# Side-chain chemistry of a minibinder against an Aliarcobacter response regulator

A helical protein surface that mixes nonpolar side chains with hydroxyl, amide and charged groups poses a problem of balance. A binder must cover the nonpolar atoms closely enough to displace water, while any polar group it buries needs a new partner. The surface studied here belonged to a response regulator from Aliarcobacter, and the sequence used may represent a single domain of that protein. All structures and outcomes described below came from prediction, and none was measured.

Target sequence: MNIENMKIISIDDNKTNLLIIESYAKILKLNISSFLNPLDAVEELEKNDYDLIIVDYMMPEMNGIEVIQNVREKNETIPIIMLTAVGDDMELQIKALEVGGNDFLNKPINAPAFKARIINMLKLRKAQLLIENKALLLEEEVKKATLRLKESEHEALQMLGKI

Starting minibinder, 70 residues: SDEELAALAALKEFLKEYLASLRAKKADSDDDDDDDDDEDEDIEEDIEIVEDMLEPVETAEEELEEEKRQ

Computed backbone of the complex, before any changes:
């Protein structure tokens, strides 16, 4: 799976922030879906698979920490980046990591910061998925070899019985 | 807000600089001895995408500036 085909979801109650994120993602040729309402985003995440979540902290109805907690009830592996404002303290960042967030992106968002954080998380996600796929292929090879050994053992036992 | 306007201004400047970079790369490709028409079409497509992105950004700026005046 190429990074371009990986699915990103962006959750922010501010239309301007979503426009900025969408614009940088489009330059990088990334696949992104945007949600203004965190409750709608949580519903989408229950129905469809994503490879990266970008979530703002300060949102009415459900803040970014609560979104992370909700996602982690069902998916322990998807990378989550939380957007933070200048002046958000270390305690907020520690809390986000404790509930299962993976990294942060400070507002105002700029191209170098967006690229560095988003591409790194997608590359790590891609590597994880490739390792999982390789593990599944190895399991299939072991199953096939085990079946051939059982068939060979059966044939050998039949030959001995003919003696 | 002033933070939103600053972020939009930064994005607009980035888009304009990126667009200039694409146009320069296209000009260099047109002058090369190596005939790679597929690369020129990809660059031109990218130019069109970036050009189309500037209008929504400028519209968002104008809307926020109008809200600020009121």
């Amino acid at each position: 799976m190429n990074i371009e085909n990986m699915k990103i979801i962006s959750i922010d109650d501010n239309k301007t922030n979503l426009l900025i994120i969408e614009s940088y993602a489009k330059i990088l040729k990334l696949n992104i879906s945007s949600f203004l309402n965190p409750l709608d985003a949580v519903e989408e995440l229950e129905k469809n698979d994503y490879d990266l979540i970008i979530v703002d902290y300060m949102m009415p109805e459900m803040n970014g920490i609560e979104v992370i907690q909700n996602v982690r009830e069902k998916n322990e592996t998807i990378p989550i980046i939380m957007l933070t404002a200048v002046g958000d303290d270390m305690e907020l960042q520690i809390k986000a990591l404790e509930v299962g967030g993976n990294d942060f992106l400070n507002k105002p968002i700029n191209a170098p910061a967006f690229k560095a954080r988003i591409i790194n998380m997608l590359k790590l996600r891609k590597a994880q998925l490739l390792i999982e796929n390789k593990a599944l292929l190895l399991e299939e090879e072991v199953k096939k070899a085990t079946l051939r050994l059982k068939e060979s053992e059966h044939e050998a036992l039949q030959m001995l019985g003919k003696i | 807000s002033d933070e939103e306007l600053a972020a939009l201004a930064a994005l607009k400047e980035f888009l304009k600089e990126y667009l200039a970079s694409l146009r320069a790369k296209k000009a260099d490709s047109d002058d090369d001895d190596d005939d790679d028409d597929d690369e020129d079409e990809d660059i031109e497509e990218d130019i069109e995408i970036v050009e189309d992105m500037l209008e929504p950004v400028e519209t968002a700026e104008e809307e926020l500036e109008e809200e600020k005046r009121q």

The site centred on a target helix bearing T16, L19, I20, S23, Y24, K26 and I27, flanked by the loop residues N14 and K29, with A111 contributed by another helix. In the starting model, the binder's first helix presented E4, L8, L11, F14, L15 and Y18 to this surface, and its second presented D46, I49 and M53. Each variant carried a single substitution and was compared with the template, meaning the best design found up to that point.

## The helical face and its margins

When A60I was set against the template, the predicted advantage in binding went to the template. Alanine 60, in the binder's second helix, had only grazed target L19, whereas isoleucine rested against both T16 and L19. More nonpolar contact often helps, so the contacts did not explain the loss. A bulky, branched side chain may have been awkward to accommodate here. Alanine was retained.

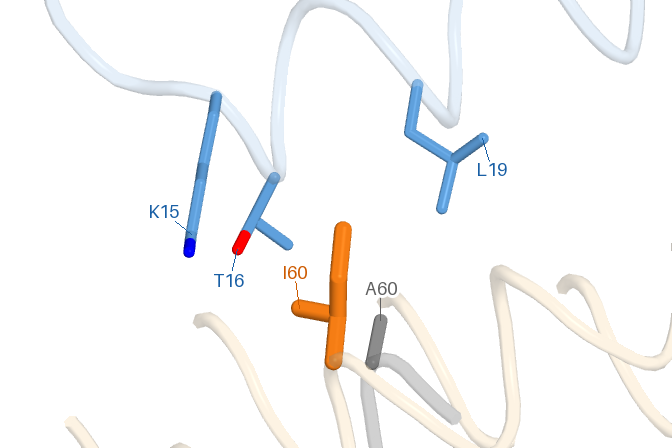
A60I beside target K15, T16 and L19, with the old side chain in gray, the new one in orange and the target's residues in blue. Dashes in these pictures mark polar contacts in a single prediction; the text goes by what most predictions agree on, which may be fewer bonds.

The predicted outcome of L11H for engagement of the target was an improvement. Leucine 11, in the first helix, had lain against target I20, S23 and Y24. Histidine kept these neighbours and added hydrogen bonds to S23 and Y24. Its flat ring, with nitrogens able to donate or accept hydrogen bonds, plausibly suited a patch where hydroxyl groups sit among nonpolar atoms. Elsewhere, binder E4 gained a hydrogen bond to target T16, while binder L8 and L15 eased away from target I20 and I27, respectively. This variant became the template.

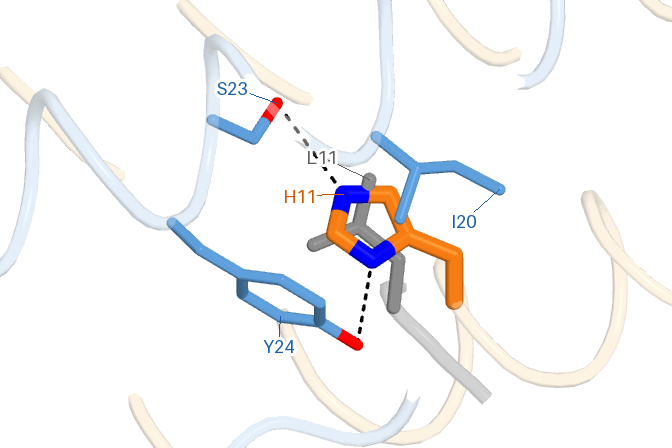
L11H with target I20, S23 and Y24.

The D42E form of the binder was predicted to grip the target about as tightly as the template. Neither aspartate nor glutamate at this second-helix position made lasting contact with the target, so lengthening the side chain while keeping its charge presumably mattered little. The template kept D42.

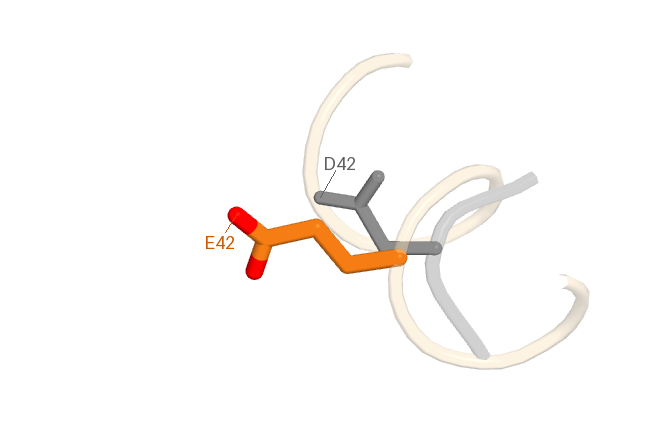
D42E, with no target residue near enough to be drawn.

V57T registered no appreciable change from the template in modelled binding. Valine 57, in the second helix, brushed target L19, and threonine did the same. The two have nearly the same shape, with a hydroxyl replacing a methyl group, and so light a contact apparently tolerated the added polarity. Valine stayed.

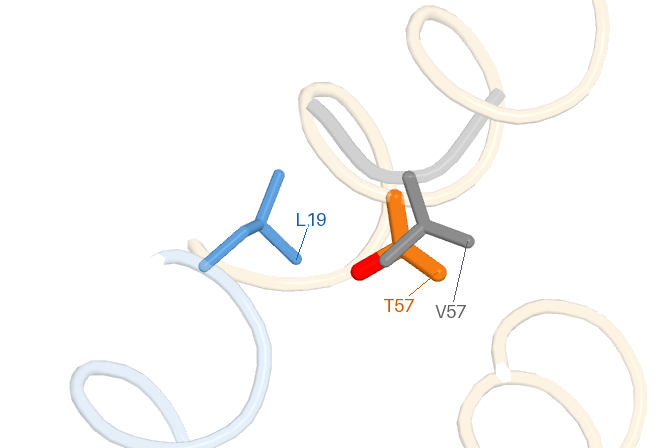
V57T next to target L19.

Of the template and the L64Q variant, neither emerged as the better predicted binder. Leucine 64, late in the second helix, had just reached target T16, and glutamine made no persistent contact. Binder E4 also lost its hydrogen bond and packing with T16, and binder H11 its packing with target S23. These contacts seemed dispensable in this setting, and the substitution was not carried forward.

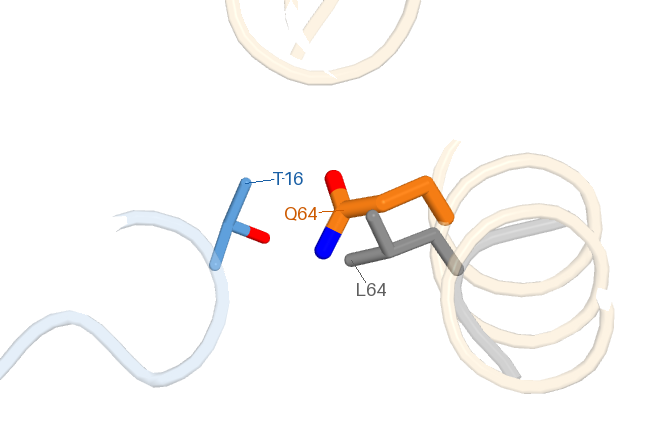
L64Q near target T16.

H11I weakened predicted binding severely. Histidine had nestled among target I20, S23 and Y24, hydrogen bonding to the latter two, but the isoleucine variant could not be placed reliably on the target. Isoleucine cannot form those bonds. Leucine could not either, yet had supported a modelled complex, so branching close to the backbone may have imposed a further penalty in shape or helix stability. H11 was kept.

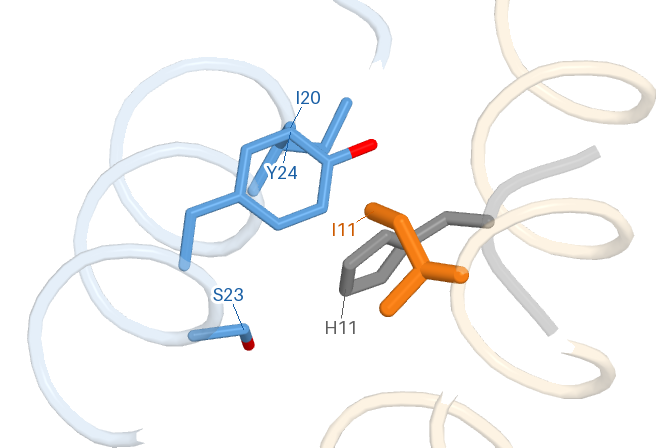
H11I with target I20, S23 and Y24.

## The N14 end and the outlying positions

Between E4D and the template, the computed advantage lay with the variant. Glutamate 4, near the start of the first helix, had both hydrogen bonded to and rested against target N14 and T16. Aspartate kept only the hydrogen bond to N14 and the packing with T16, and binder M53 lost contact with target I27. The contacts alone therefore did not account for the gain. One possibility is that the shorter side chain presented its carboxylate to the N14 amide with less flexibility to surrender. The new template carried both E4D and L11H.

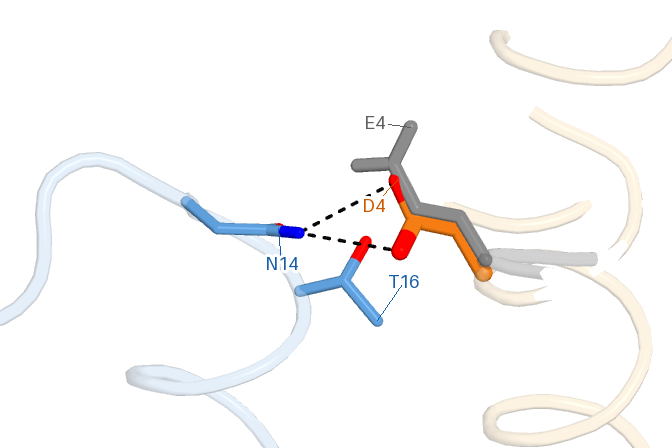
E4D with target N14 and T16.

For A27P, the predicted outcome was essentially no change in engagement. Binder position 27, in the first helix, had no sustained contact with the target as either alanine or proline. Proline tends to interrupt helices, but any disturbance was presumably too remote from the interface to matter. Alanine remained.

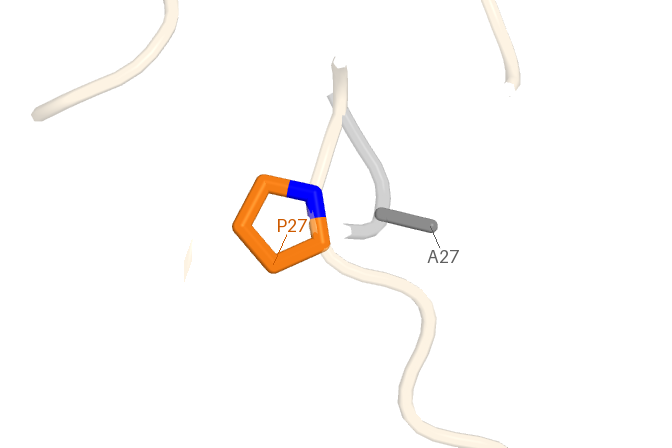
A27P, with no target residue within drawing range.

The L64R form was expected to hold the target about as firmly as the template. Arginine, like leucine, only skimmed target T16. Binder M53 regained target I27, while binder V57 lost its contact with target L19. Together with the glutamine result, this suggested that position 64 lay at an exposed margin where polarity and charge were tolerated. The template was unchanged.

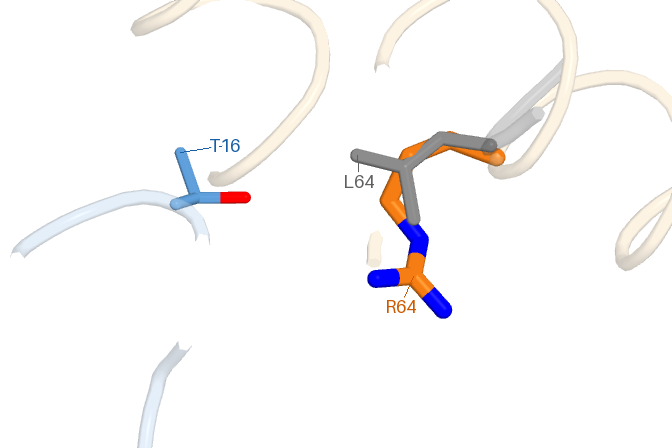
L64R near target T16.

## Side chains facing the target helix

L15A marked a large regression from the template in predicted binding. Leucine 15, in the first helix, had made only glancing contact with target S23 and I27. Alanine maintained none, and binder M53 lost its packing against target K26. The penalty was out of proportion to the leucine's direct contacts, suggesting that it also filled space that kept neighbouring side chains, or the two binder helices, in position. Leucine was retained.

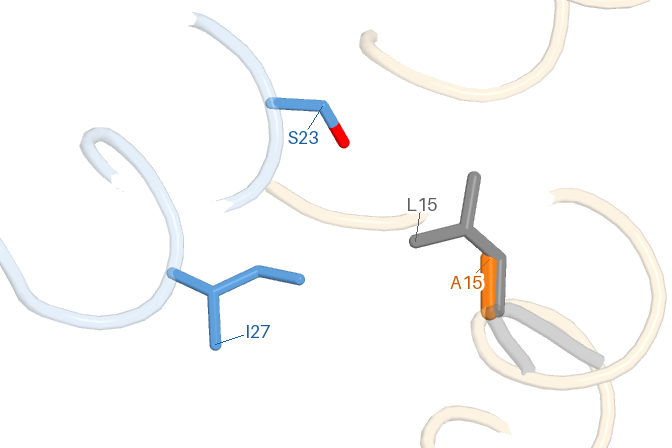
L15A with target S23 and I27.

Of the template and the V57F variant, the better predicted binder was the template. Valine had rested against target L19, and phenylalanine extended that contact to I20 and S23. Binder M53 picked up target I27, but binder I49 lost target K26. Since the similarly sized threonine had been tolerated earlier, the ring may have been too large, shifting the second helix in the course of making its new contacts. V57 was kept.

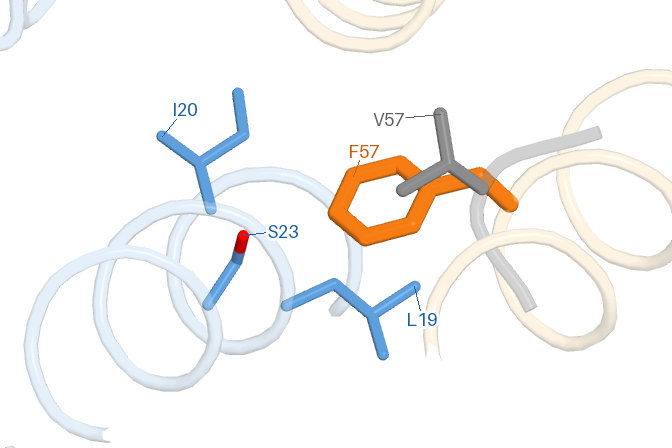
V57F against target L19, I20 and S23.

L15S sharply weakened modelled binding. Where leucine had lightly touched target S23 and I27, serine retained only a faint contact with I27, and binder F14 lost its own hold on that target residue. Serine is small, polar and less favourable in a helix. Like alanine, it probably failed to supply the nonpolar volume that supported this part of the interface, and it was not adopted.

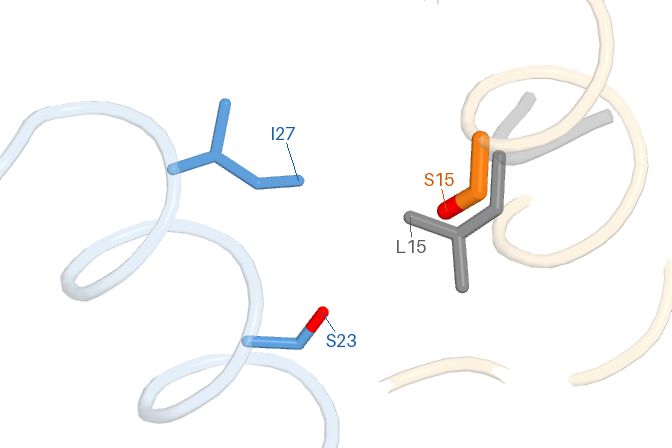
L15S with target S23 and I27.

In the comparison of L8Y with the template, the predictions favored the template by a wide margin. Leucine 8, in the first helix, had lain against target T16. Tyrosine kept that contact, added a hydrogen bond to T16 and reached target L19. In the second helix, however, binder I49 and V57 lost target K26 and L19, respectively, although M53 gained target I27. The ring may have intruded on space that the second helix needed, at a cost its hydrogen bond could not repay. L8 stayed.

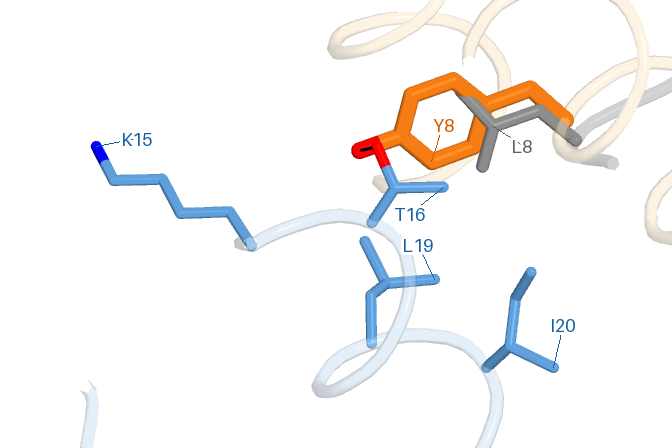
L8Y among target K15, T16, L19 and I20.

## The region around I27 and K29

The computed outcome of D46E for engagement of the target was a loss. Aspartate 46, in the second helix, had formed a salt bridge with target K29. Glutamate carried the same charge but made no such bridge and merely brushed target I27. The extra methylene group probably put the carboxylate out of register with the lysine. Aspartate was retained.

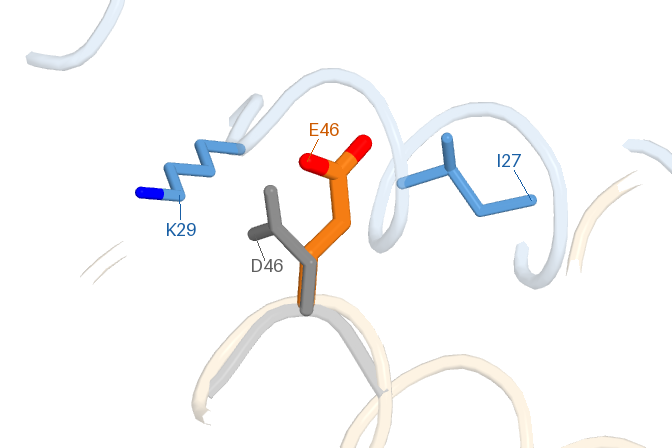
D46E with target I27 and K29.

The F14Y form was predicted to grip the target far less tightly. Phenylalanine 14, in the first helix, had sat against target Y24, I27 and A111. The variant was modelled in a different pose, with tyrosine against target P108 and N110. Because the residues differ only by a hydroxyl, the original, largely nonpolar niche may have lacked either the room or a partner for that group. F14 remained in the template.

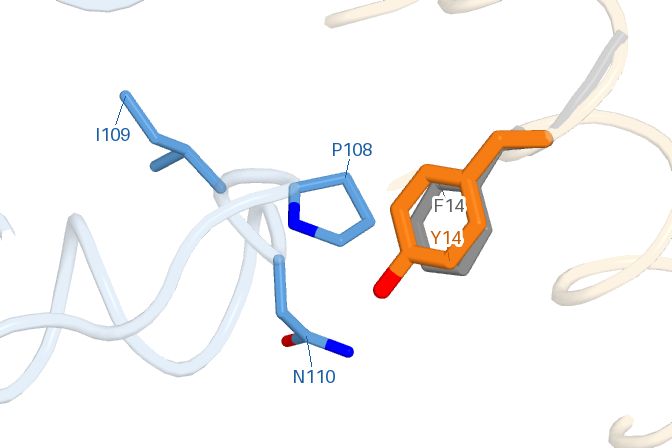
F14Y with target P108, I109 and N110, the old binder laid onto the new pose.

L15N was a steep step down from the template in predicted binding. Leucine's light contacts with target S23 and I27 had no counterpart to examine, because no dependable arrangement of the complex emerged. Asparagine branches at the same atom as leucine but is polar and a poor helix former, so a roughly similar outline appeared insufficient. It was not carried forward.

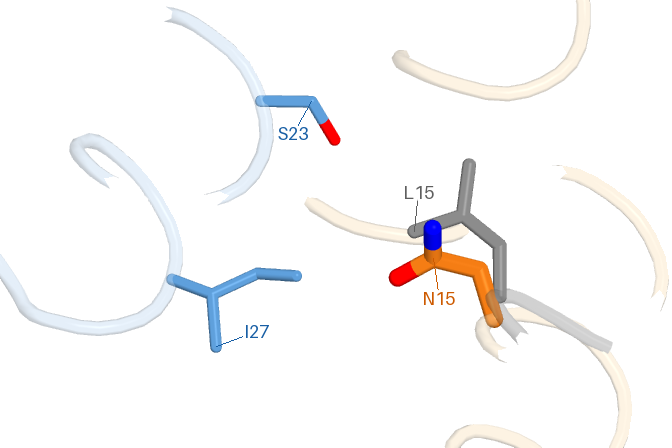
L15N with target S23 and I27, the variant laid onto the template's pose.

Between the template and the L15W variant, the template was by far the better predicted binder. Tryptophan pressed against target S23, Y24 and I27, a much fuller contact than leucine's. Target I27 gained binder D46 as a neighbour but lost binder F14, suggesting that the indole crowded the phenylalanine aside. With smaller, polar and larger replacements all faring badly, position 15 seemed to need both the size and the nonpolar character of leucine, which was kept.

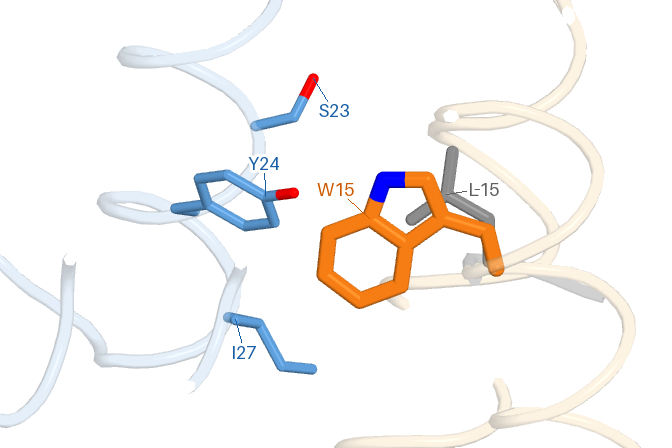
L15W against target S23, Y24 and I27.

## The start of the first helix

D4L greatly weakened predicted binding. Aspartate had hydrogen bonded to target N14 and rested against T16, whereas the leucine variant yielded no trustworthy model of the complex. Both acidic residues tried here had bonded to N14, which a leucine side chain cannot do, so a polar anchor at this end was probably important. Losing a negative charge near the helix's amino terminus may also have contributed. D4 was retained.

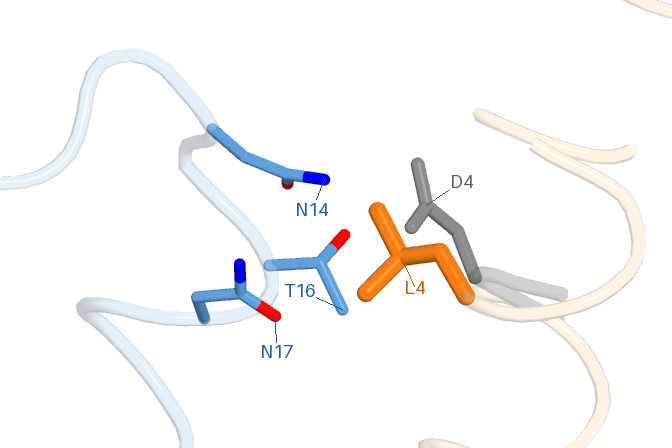
D4L with target N14, T16 and N17, the variant laid onto the template's pose.

L8V against the template amounted to a tie in predicted binding. Leucine had been in firm contact with target T16, while valine lightly touched both T16 and I20. Set beside the tyrosine result, this suggested that position 8 accepted a smaller aliphatic side chain much more readily than a large aromatic one. The template kept leucine.

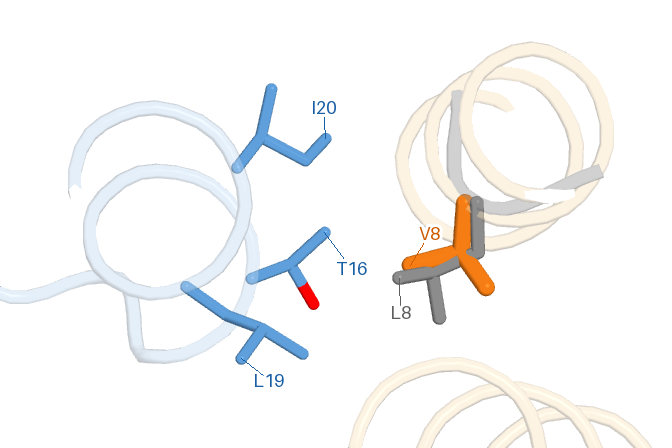
L8V with target T16, L19 and I20.

## What the site asked of a binder

The best design overall carried E4D and L11H. It was predicted to bind far better than the starting design, and its interface was modelled with confidence.

Final sequence: SDEDLAALAAHKEFLKEYLASLRAKKADSDDDDDDDDDEDEDIEEDIEIVEDMLEPVETAEEELEEEKRQ

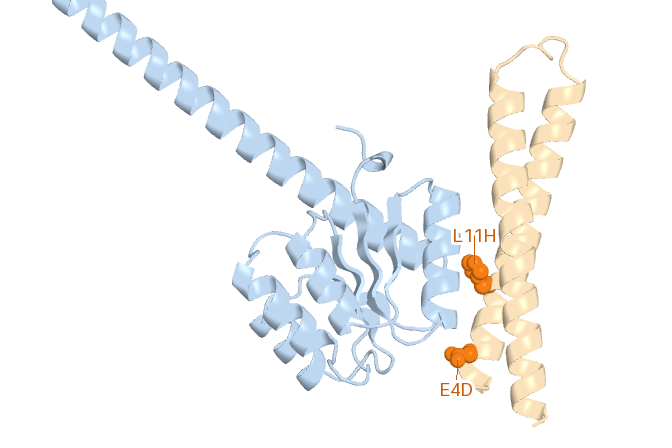
The final complex, with the target in pale blue, the binder in pale orange and the side chains that differ from the start as orange spheres.

The predictions favored a closely fitted nonpolar surface with polar partners at specific points. On the binder's first helix, these were a short acidic residue at position 4 for target N14, and histidine at 11 to lie against target I20 and hydrogen bond to S23 and Y24. Position 14 favored phenylalanine for target Y24, I27 and A111, position 8 a modest aliphatic residue beside target T16, and position 15 leucine, despite its slight direct contact.

On the second helix, the models favored aspartate at 46 for the salt bridge to target K29, and compact side chains at 57 and 60 near target L19. Binder Y18, I49 and M53 together covered target S23, K26 and I27, although their requirements were not tested. Binder positions 27, 42 and 64 tolerated the substitutions tried.

The predictions disfavored aliphatic replacements at binder positions 4 and 11, an added hydroxyl at 14, a longer acid at 46, and small or polar residues at 15. They also disfavored added bulk at 8, 15, 57 and 60, where each larger side chain touched more of the target yet lowered predicted binding.